# A minibinder for a tRNA adenosine deaminase

The target is an alphaproteobacterial tRNA(adenine(34)) deaminase, which converts wobble-position adenosine to inosine. The site comprises a β-strand, neighbouring helices and loops, and the N-terminus.

Target sequence: MTEHQDFMRQALTLGEAADKEGDMGVGAVIVRDGKVIGRGRNRMHSRRDPLIHAETDAIADACKALDTDDLSGSTLYTTMEPCPMCAGAMMNAKIGHWVLGGRFKAVGRRYGDYSVETFLKFVDANIEVTTGILPDECQALRNRYYARR

Starting binder, 93 residues: MKRKRDKIVFEMTVKIPLSSVDSAEDLRDKVEDFARELSREPGRPDVHYEVTIRNKNGELEIEIRLIGENPEEFELSDELEELMERAKRELSR

A model of the two together, with the target as the first chain:
Amino acid sequence: MTEHQDFMRQALTLGEAADKEGDMGVGAVIVRDGKVIGRGRNRMHSRRDPLIHAETDAIADACKALDTDDLSGSTLYTTMEPCPMCAGAMMNAKIGHWVLGGRFKAVGRRYGDYSVETFLKFVDANIEVTTGILPDECQALRNRYYARR
Amino acid sequence: MKRKRDKIVFEMTVKIPLSSVDSAEDLRDKVEDFARELSREPGRPDVHYEVTIRNKNGELEIEIRLIGENPEEFELSDELEELMERAKRELSR
Repeated sequence: MTEHQDFMRQALTLGEAADKEGDMGVGAVIVRDGKVIGRGRNRMHSRRDPLIHAETDAIADACKALDTDDLSGSTLYTTMEPCPMCAGAMMNAKIGHWVLGGRFKAVGRRYGDYSVETFLKFVDANIEVTTGILPDECQALRNRYYARR
Repeated sequence: MKRKRDKIVFEMTVKIPLSSVDSAEDLRDKVEDFARELSREPGRPDVHYEVTIRNKNGELEIEIRLIGENPEEFELSDELEELMERAKRELSR
């Protein structure tokens, strides 16, 4: 078990909670200096707010807890590849390391050929992206949403 | 209290100019397919892969890590060396 896997499992727990509420099963945690500073999960349907994805929810949580708009030096773990909205939010929050579980290509073409890598090329930003962290478990959780619809 | 950690048993880095990347989706697919191929050599302990992509001043650093419990049981085969050289050529196109 790696440290990345430990934090991704915490994100998975949040994603399970979202799935049980009828939202997309996506969770996220933000870590700085080895400590979780923010937690989030998709709440789009339960809160009737399409802007509340796991990543944006975690950013809001961390910023409120720390009374800041700057999350430099942190890592965001998300169970699902961030969409373009969330990628922009993560960049605006100055989160320099992104760790992903699942990928959009496995759930359809909602965003065309978009991937986090296309976003990185588009903005030419100094961001690290790590993949391979519990990808099958993260993907399976997300796929349950589509299986029920 | 510290948790027992799996260890890096192998890693490699490839550097390519960002300007040479025609399709970011194609690059992603090639990197992930190669990392998976590296992780599945028959006859060695269970390993999984991690891929990290960094953009440094218009140069992409692509780091592939194989992670397992027993680094001393990992051996670099001729077949793995050939895969590494092929990946360096293909990712640099």

Every structure and binding outcome here is a computational prediction, and none comes from an assay.

Initially, the binder's second strand pairs with the target's, Val51 and Ile53 making backbone hydrogen bonds to target Thr131 and Val129. The binder's first helix lies against target Arg103, Glu117 and Thr118. Each candidate is built on and compared with the baseline, the best design so far. All substitutions are in the binder.

## Val51Ile, Asn55Gln and Leu80Val

Val51 pairs with target Thr131, Asn55 at the strand's end grazes target Asp124, and Leu80 in the second helix has no stable contact. According to the prediction, these substitutions leave the binder no better or worse at holding the target. Ile51 keeps the pairing, as expected of a backbone interaction, while Gln55 only brushes the surface.

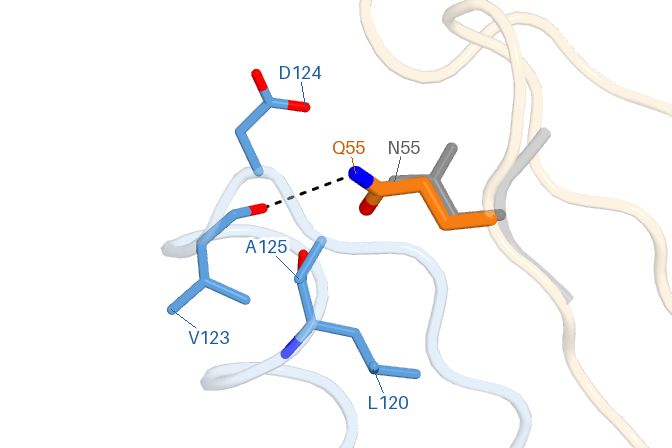
Asn55Gln near target Leu120 and Asp124, with the old side chain gray, the new one orange and target residues blue. Each close-up shows one of several predicted models, with close polar atoms joined by dashes; some don't hold up in repeat predictions, and the text doesn't count them.

## Glu32Val, Ile53Leu and Arg54Phe

Helical Glu32 forms a salt bridge with target Arg103, Ile53 pairs with target Val129, and Arg54 bridges to target Glu128. If the binder takes on all three substitutions, engagement will likely be severely impaired. No reliable binding mode emerges. Removing both charged partners is a plausible cause, though no substitution is isolated.

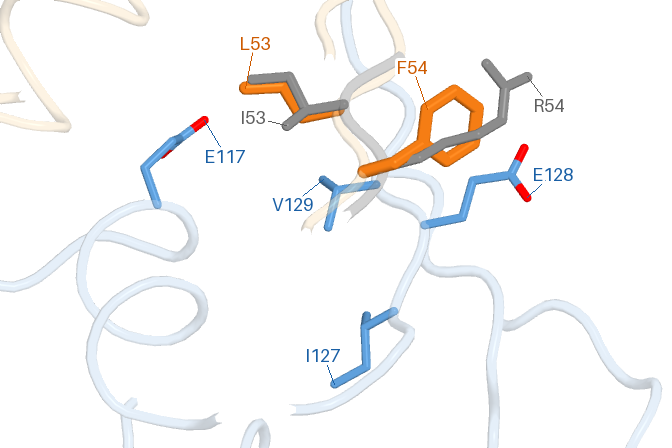
Ile53Leu and Arg54Phe beside target Glu128 and Val129.

## Asp6Glu, Arg28Lys and Ile53Thr

Loop residue Asp6 grazes the target's N-terminus, helical Arg28 rests against target Arg103, Ser115 and Glu117, and Ile53 pairs with target Val129. The variant is predicted to be affinity-neutral. Thr53, β-branched like isoleucine, preserves the pairing, and Lys28 still puts positive charge beside target Arg103, so the chemistry changes little.

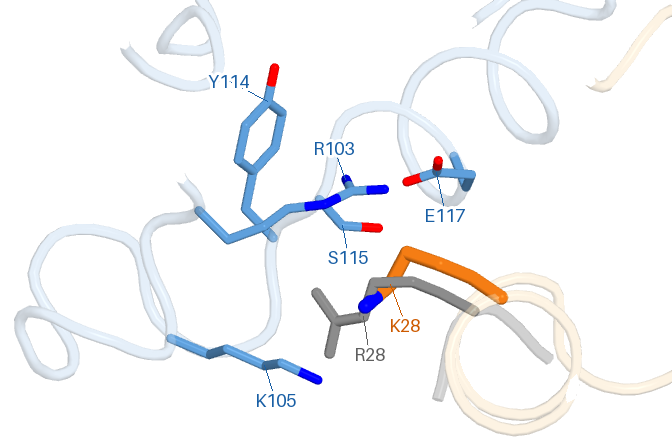
Arg28Lys among target Arg103, Lys105 and Glu117.

## Asn55Gln

Asn55 only skims the target from Asp124 to Ile127. Glutamine alone is predicted to make the binder better at holding the target, and becomes part of the baseline. Gln55 hydrogen-bonds to target Asp124, probably thanks to its extra methylene. Its earlier companions, Val51Ile and Leu80Val, may have masked the benefit.

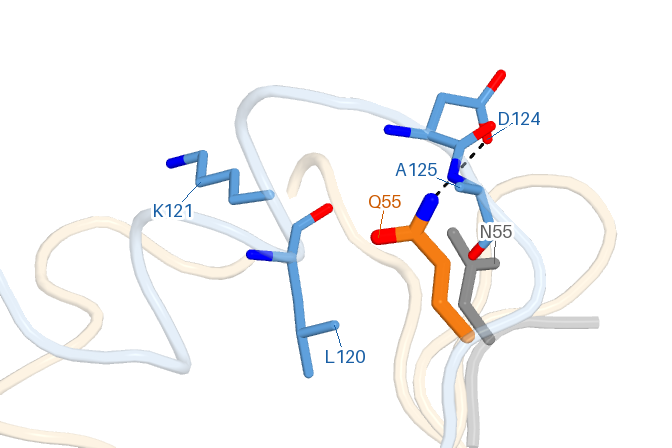
Asn55Gln beside target Asp124 and Ala125.

## Arg5Tyr

Arg5, in the binder's N-terminal loop, forms a salt bridge with target Asp6. With tyrosine there, engagement will likely be preserved. Tyr5 finds no lasting partner, while binder Asp6 hydrogen-bonds to the backbone of target Met1. This peripheral bridge seems dispensable.

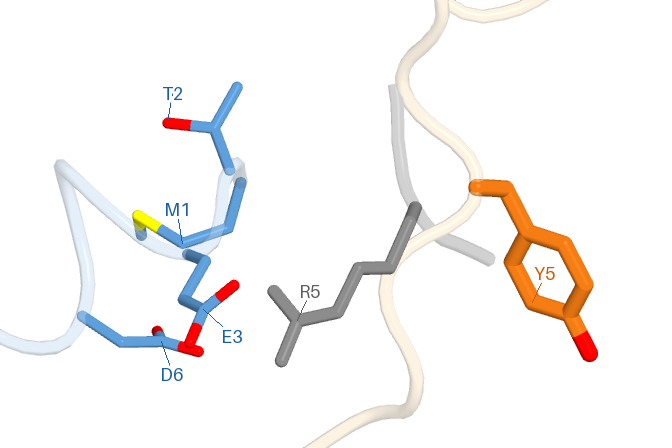
Arg5Tyr near target Met1, Thr2 and Asp6.

## Leu18Pro, Thr52Phe and Ile53Trp

Loop residue Leu18 leans on target Lys121, Thr52 hydrogen-bonds to target Thr130, and Ile53 pairs with target Val129. The combination is predicted to reduce affinity. The aromatics find contacts, Phe52 with target Glu128 and Trp53 with target Glu117 and Thr131. However, the Thr130 bond goes, as does binder Val21's backbone bond to target Lys121, which Pro18 hardly reaches. These losses may outweigh the added packing.

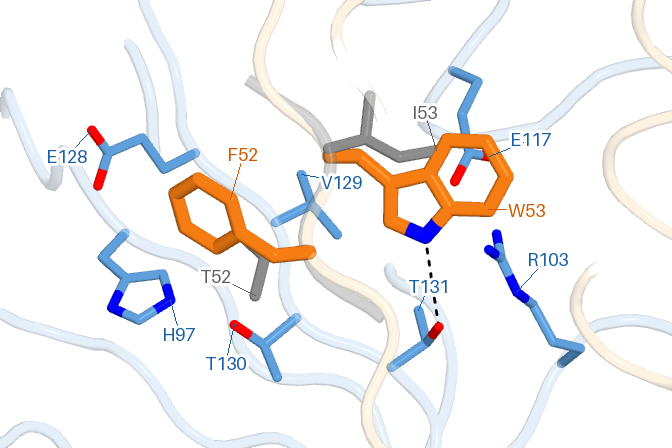
Thr52Phe and Ile53Trp along target Glu128 to Thr131.

## Ala24Pro

Ala24, early in the first helix, sits against target Glu117 and Thr118. According to the prediction, proline improves the binder's hold, so it joins the baseline. Pro24 also reaches target Lys121, and binder Glu25 and Arg28 form salt bridges with target Arg109 and Glu117, although Glu32 loses its own. Proline suits a helix's first turn, and probably stiffens it while adding packing surface.

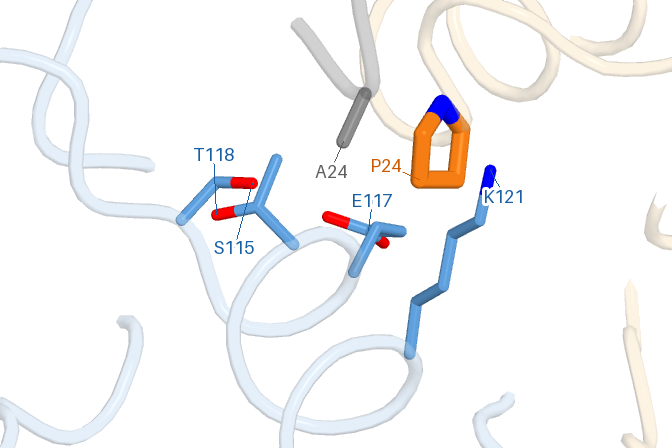
Ala24Pro against target Glu117, Thr118 and Lys121.

## Glu25Ala

Helical Glu25 bridges to target Arg109 and lies against target Ser115. If it becomes alanine, engagement will likely be unchanged. Ala25 makes only glancing contact and Gln55 loses its hydrogen bond, but binder Glu32 regains target Arg103. One salt bridge may be standing in for another.

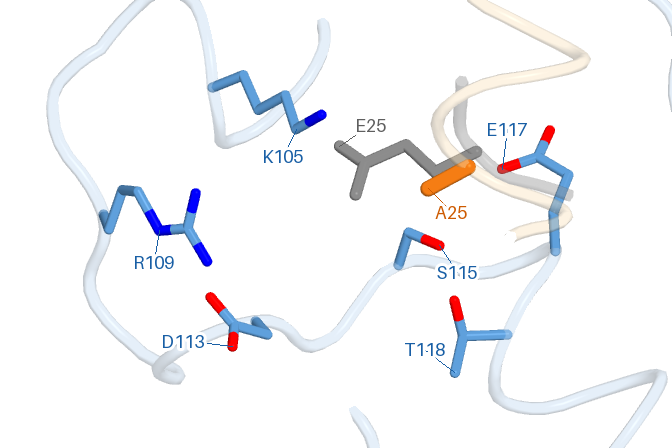
Glu25Ala near target Arg109 and Ser115.

## Gln55Leu

Gln55 hydrogen-bonds to target Asp124. Leucine here is predicted to be an affinity-reducing change. Leu55 packs against target Leu120 and Asp124, but offers the carboxylate no hydrogen bond. A polar side chain probably suits this spot better.

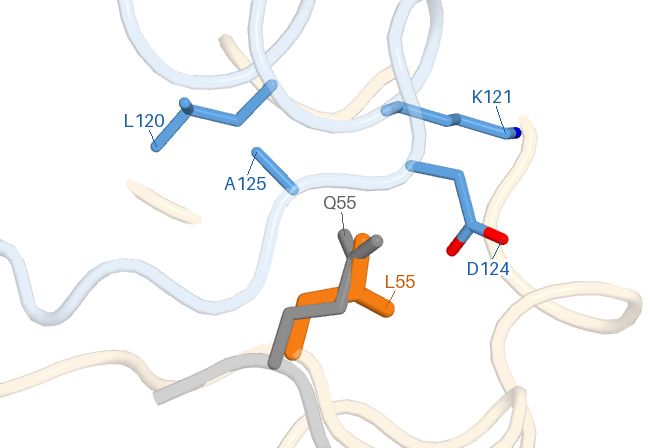
Gln55Leu beside target Leu120 and Asp124.

## Val21Gln, Arg28Trp and Glu50Val

Val21's backbone bonds to target Lys121, Arg28 makes polar contacts with target Glu117, Val129 and Thr131, and strand residue Glu50 rests on target Ile133. The prediction has this candidate holding the target far less well. Gln21 and Val50 keep their predecessors' contacts, whereas Trp28 replaces polar bonds with packing, including against target Arg103. Its bulk may fit poorly, but the blame cannot be apportioned.

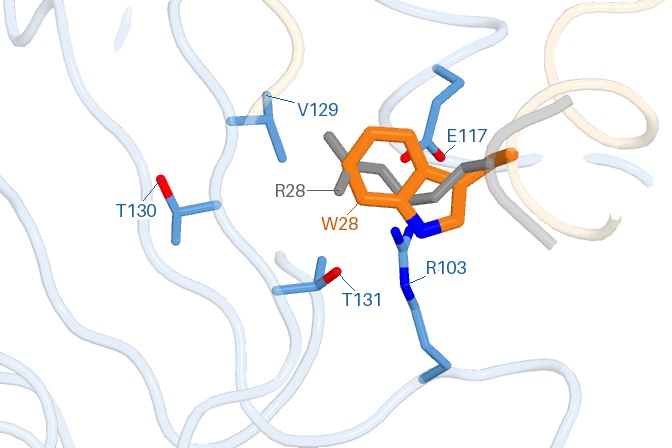
Arg28Trp among target Arg103, Glu117 and Thr131.

## Glu25His, Glu50Tyr and Ile67Val

Glu25 bridges to target Arg109, Glu50 rests on target Ile133, and Ile67 in the third strand has no consistent contact. With these substitutions, engagement will likely be badly impaired. His25 loses touch with the target, Val67 grazes target Thr2, and Tyr50 gains target Thr2 and His4. Since Glu25Ala was tolerated, the lost bridge is an unlikely sole cause. Both candidates replacing Glu50 fare poorly, which casts suspicion there.

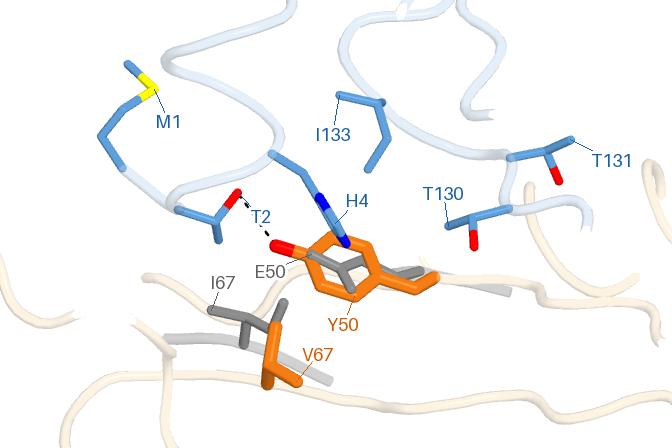
Glu50Tyr and Ile67Val near target Thr2, His4 and Ile133.

## Tyr49Leu

Tyr49, on the pairing strand, lies against target Gly132. This single change is predicted to reduce affinity sharply. Leu49 scarcely reaches the glycine, and binder Arg28 loses target Val129. A flat ring can cover the backbone that glycine exposes and may also brace the binder's fold, though the contacts alone hardly explain so large a drop.

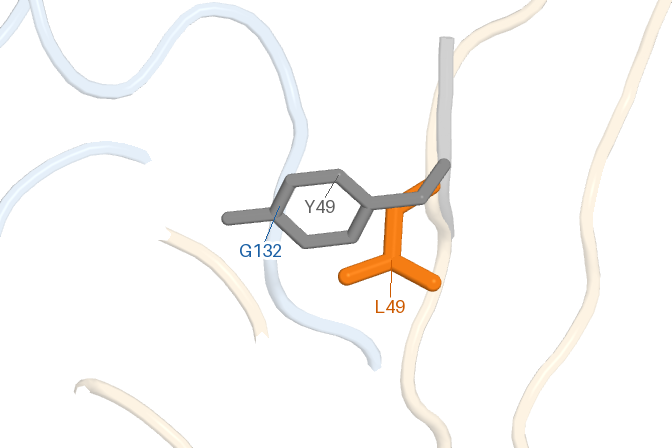
Tyr49Leu beside target Gly132.

## Arg28Thr

Arg28 bridges to target Glu117 and hydrogen-bonds to target Val129 and Thr131, but sits near the like-charged target Arg103. According to the prediction, threonine holds the target about equally well. Thr28 keeps only packing against Glu117, while binder Asp29 meets target Lys105 and Glu32 recovers its bridge. Relief of repulsion may offset the lost bonds.

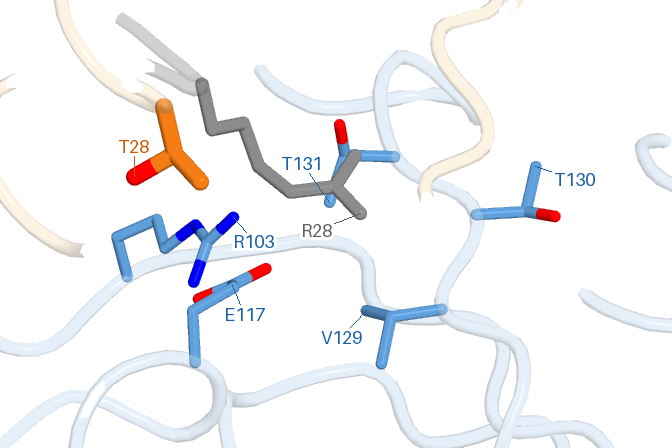
Arg28Thr near target Arg103 and Glu117.

## Asp6Met, Pro24Asp and Ile67Asn

Binder Asp6 skims target Thr2, Pro24 packs against target Glu117, Thr118 and Lys121, and Ile67 has no regular partner. If the binder takes on this set, engagement will likely be impaired. Met6 and Asn67 gain contacts at the target's N-terminus, but Asp24 retains only Glu117, and binder Tyr49 leaves target Gly132. Trading proline for an acid beside an acid is a reasonable suspect.

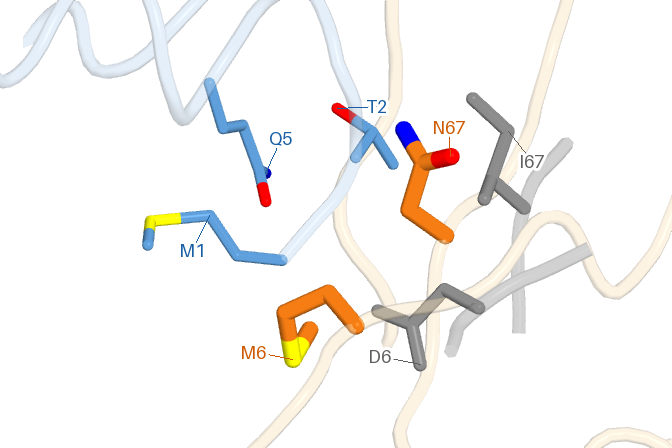
Asp6Met and Ile67Asn near target Met1, Thr2 and Gln5.

## Arg28Met

The baseline still has Arg28, bonded to target Glu117, Val129 and Thr131. The methionine variant is predicted to be affinity-neutral. Like threonine, Met28 simply packs against Glu117, while binder Asp29 and Glu32 engage target Lys105 and Arg103. Arginine's bonds again seem replaceable.

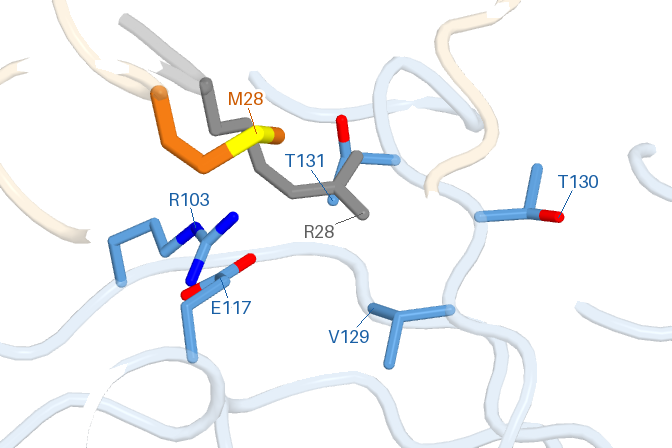
Arg28Met near target Arg103, Glu117 and Thr131.

## Ser19Ala, Glu25Ala and Arg28Ala

Loop residue Ser19 has no stable contact, while Glu25 and Arg28 bridge to target Arg109 and Glu117. According to the prediction, the three alanines improve the binder's hold, and they are carried forward. Ala19 brushes target Lys121 and Ala28 touches Glu117. Binder Asp29 and Glu32 engage target Lys105 and Arg103, though Gln55's hydrogen bond disappears. Small, helix-favoring residues may seat the helix better, but Glu25Ala alone was neutral and the others are not isolated.

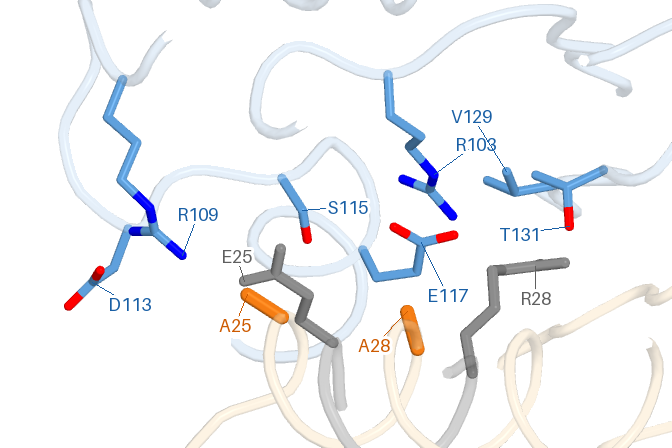
Glu25Ala and Arg28Ala facing target Arg103, Arg109 and Glu117.

## Pro24Ala, Glu32Lys and Leu60Val

Pro24 packs against the target helix, Glu32 bonds to target Arg103 and Thr131, and Leu60 in the third strand grazes target Leu120. With these substitutions, engagement will likely be greatly impaired. None of the new residues keeps a stable contact, and binder Ala28 and Asp29 lose theirs. Charge reversal near Arg103, together with loss of the proline, probably dislodges the helix.

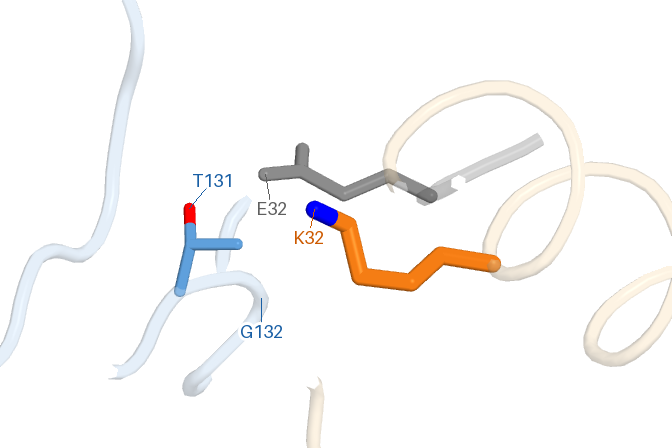
Glu32Lys near target Thr131 and Gly132, with the old binder laid onto the new pose.

## What the target wants

The best design carries Ser19Ala, Ala24Pro, Glu25Ala, Arg28Ala and Asn55Gln. It is predicted to bind far better than the starting design, with a confidently modelled interface.

Final binder: MKRKRDKIVFEMTVKIPLASVDSPADLADKVEDFARELSREPGRPDVHYEVTIRQKNGELEIEIRLIGENPEEFELSDELEELMERAKRELSR

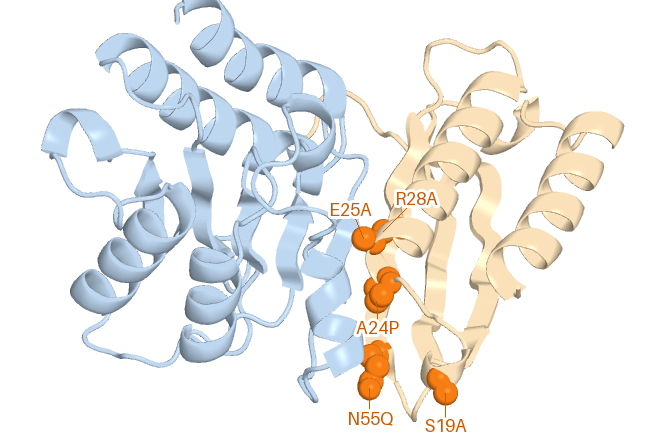
The final complex, with the target pale blue, the binder pale orange and side chains that differ from the start as orange spheres.

The predictions favor a binder strand paired through positions 51 and 53 with target Thr131 and Val129. Along it, Tyr49 over target Gly132 has the clearest support, and glutamine at 55 beats both asparagine and leucine, although its hydrogen bond comes and goes. Glu50, Thr52 and Arg54, facing target Ile133, Thr130 and Glu128, look worth keeping, though they were only changed in combinations.

On the binder's helix, the predictions favor proline at 24, alanines at 25 and 28 (tested together with Ala19), and acids at 29 and 32 facing target Lys105 and Arg103. Binder Leu18 and the Val21 backbone hold target Lys121 alongside.

The predictions argue against leucine at 49 or 55 and, more tentatively, against an acid at 24, loss of the acid at 32, and bulky aromatics at 28, 50, 52 or 53. Extra contacts with the target's N-terminus bring no evident predicted gain.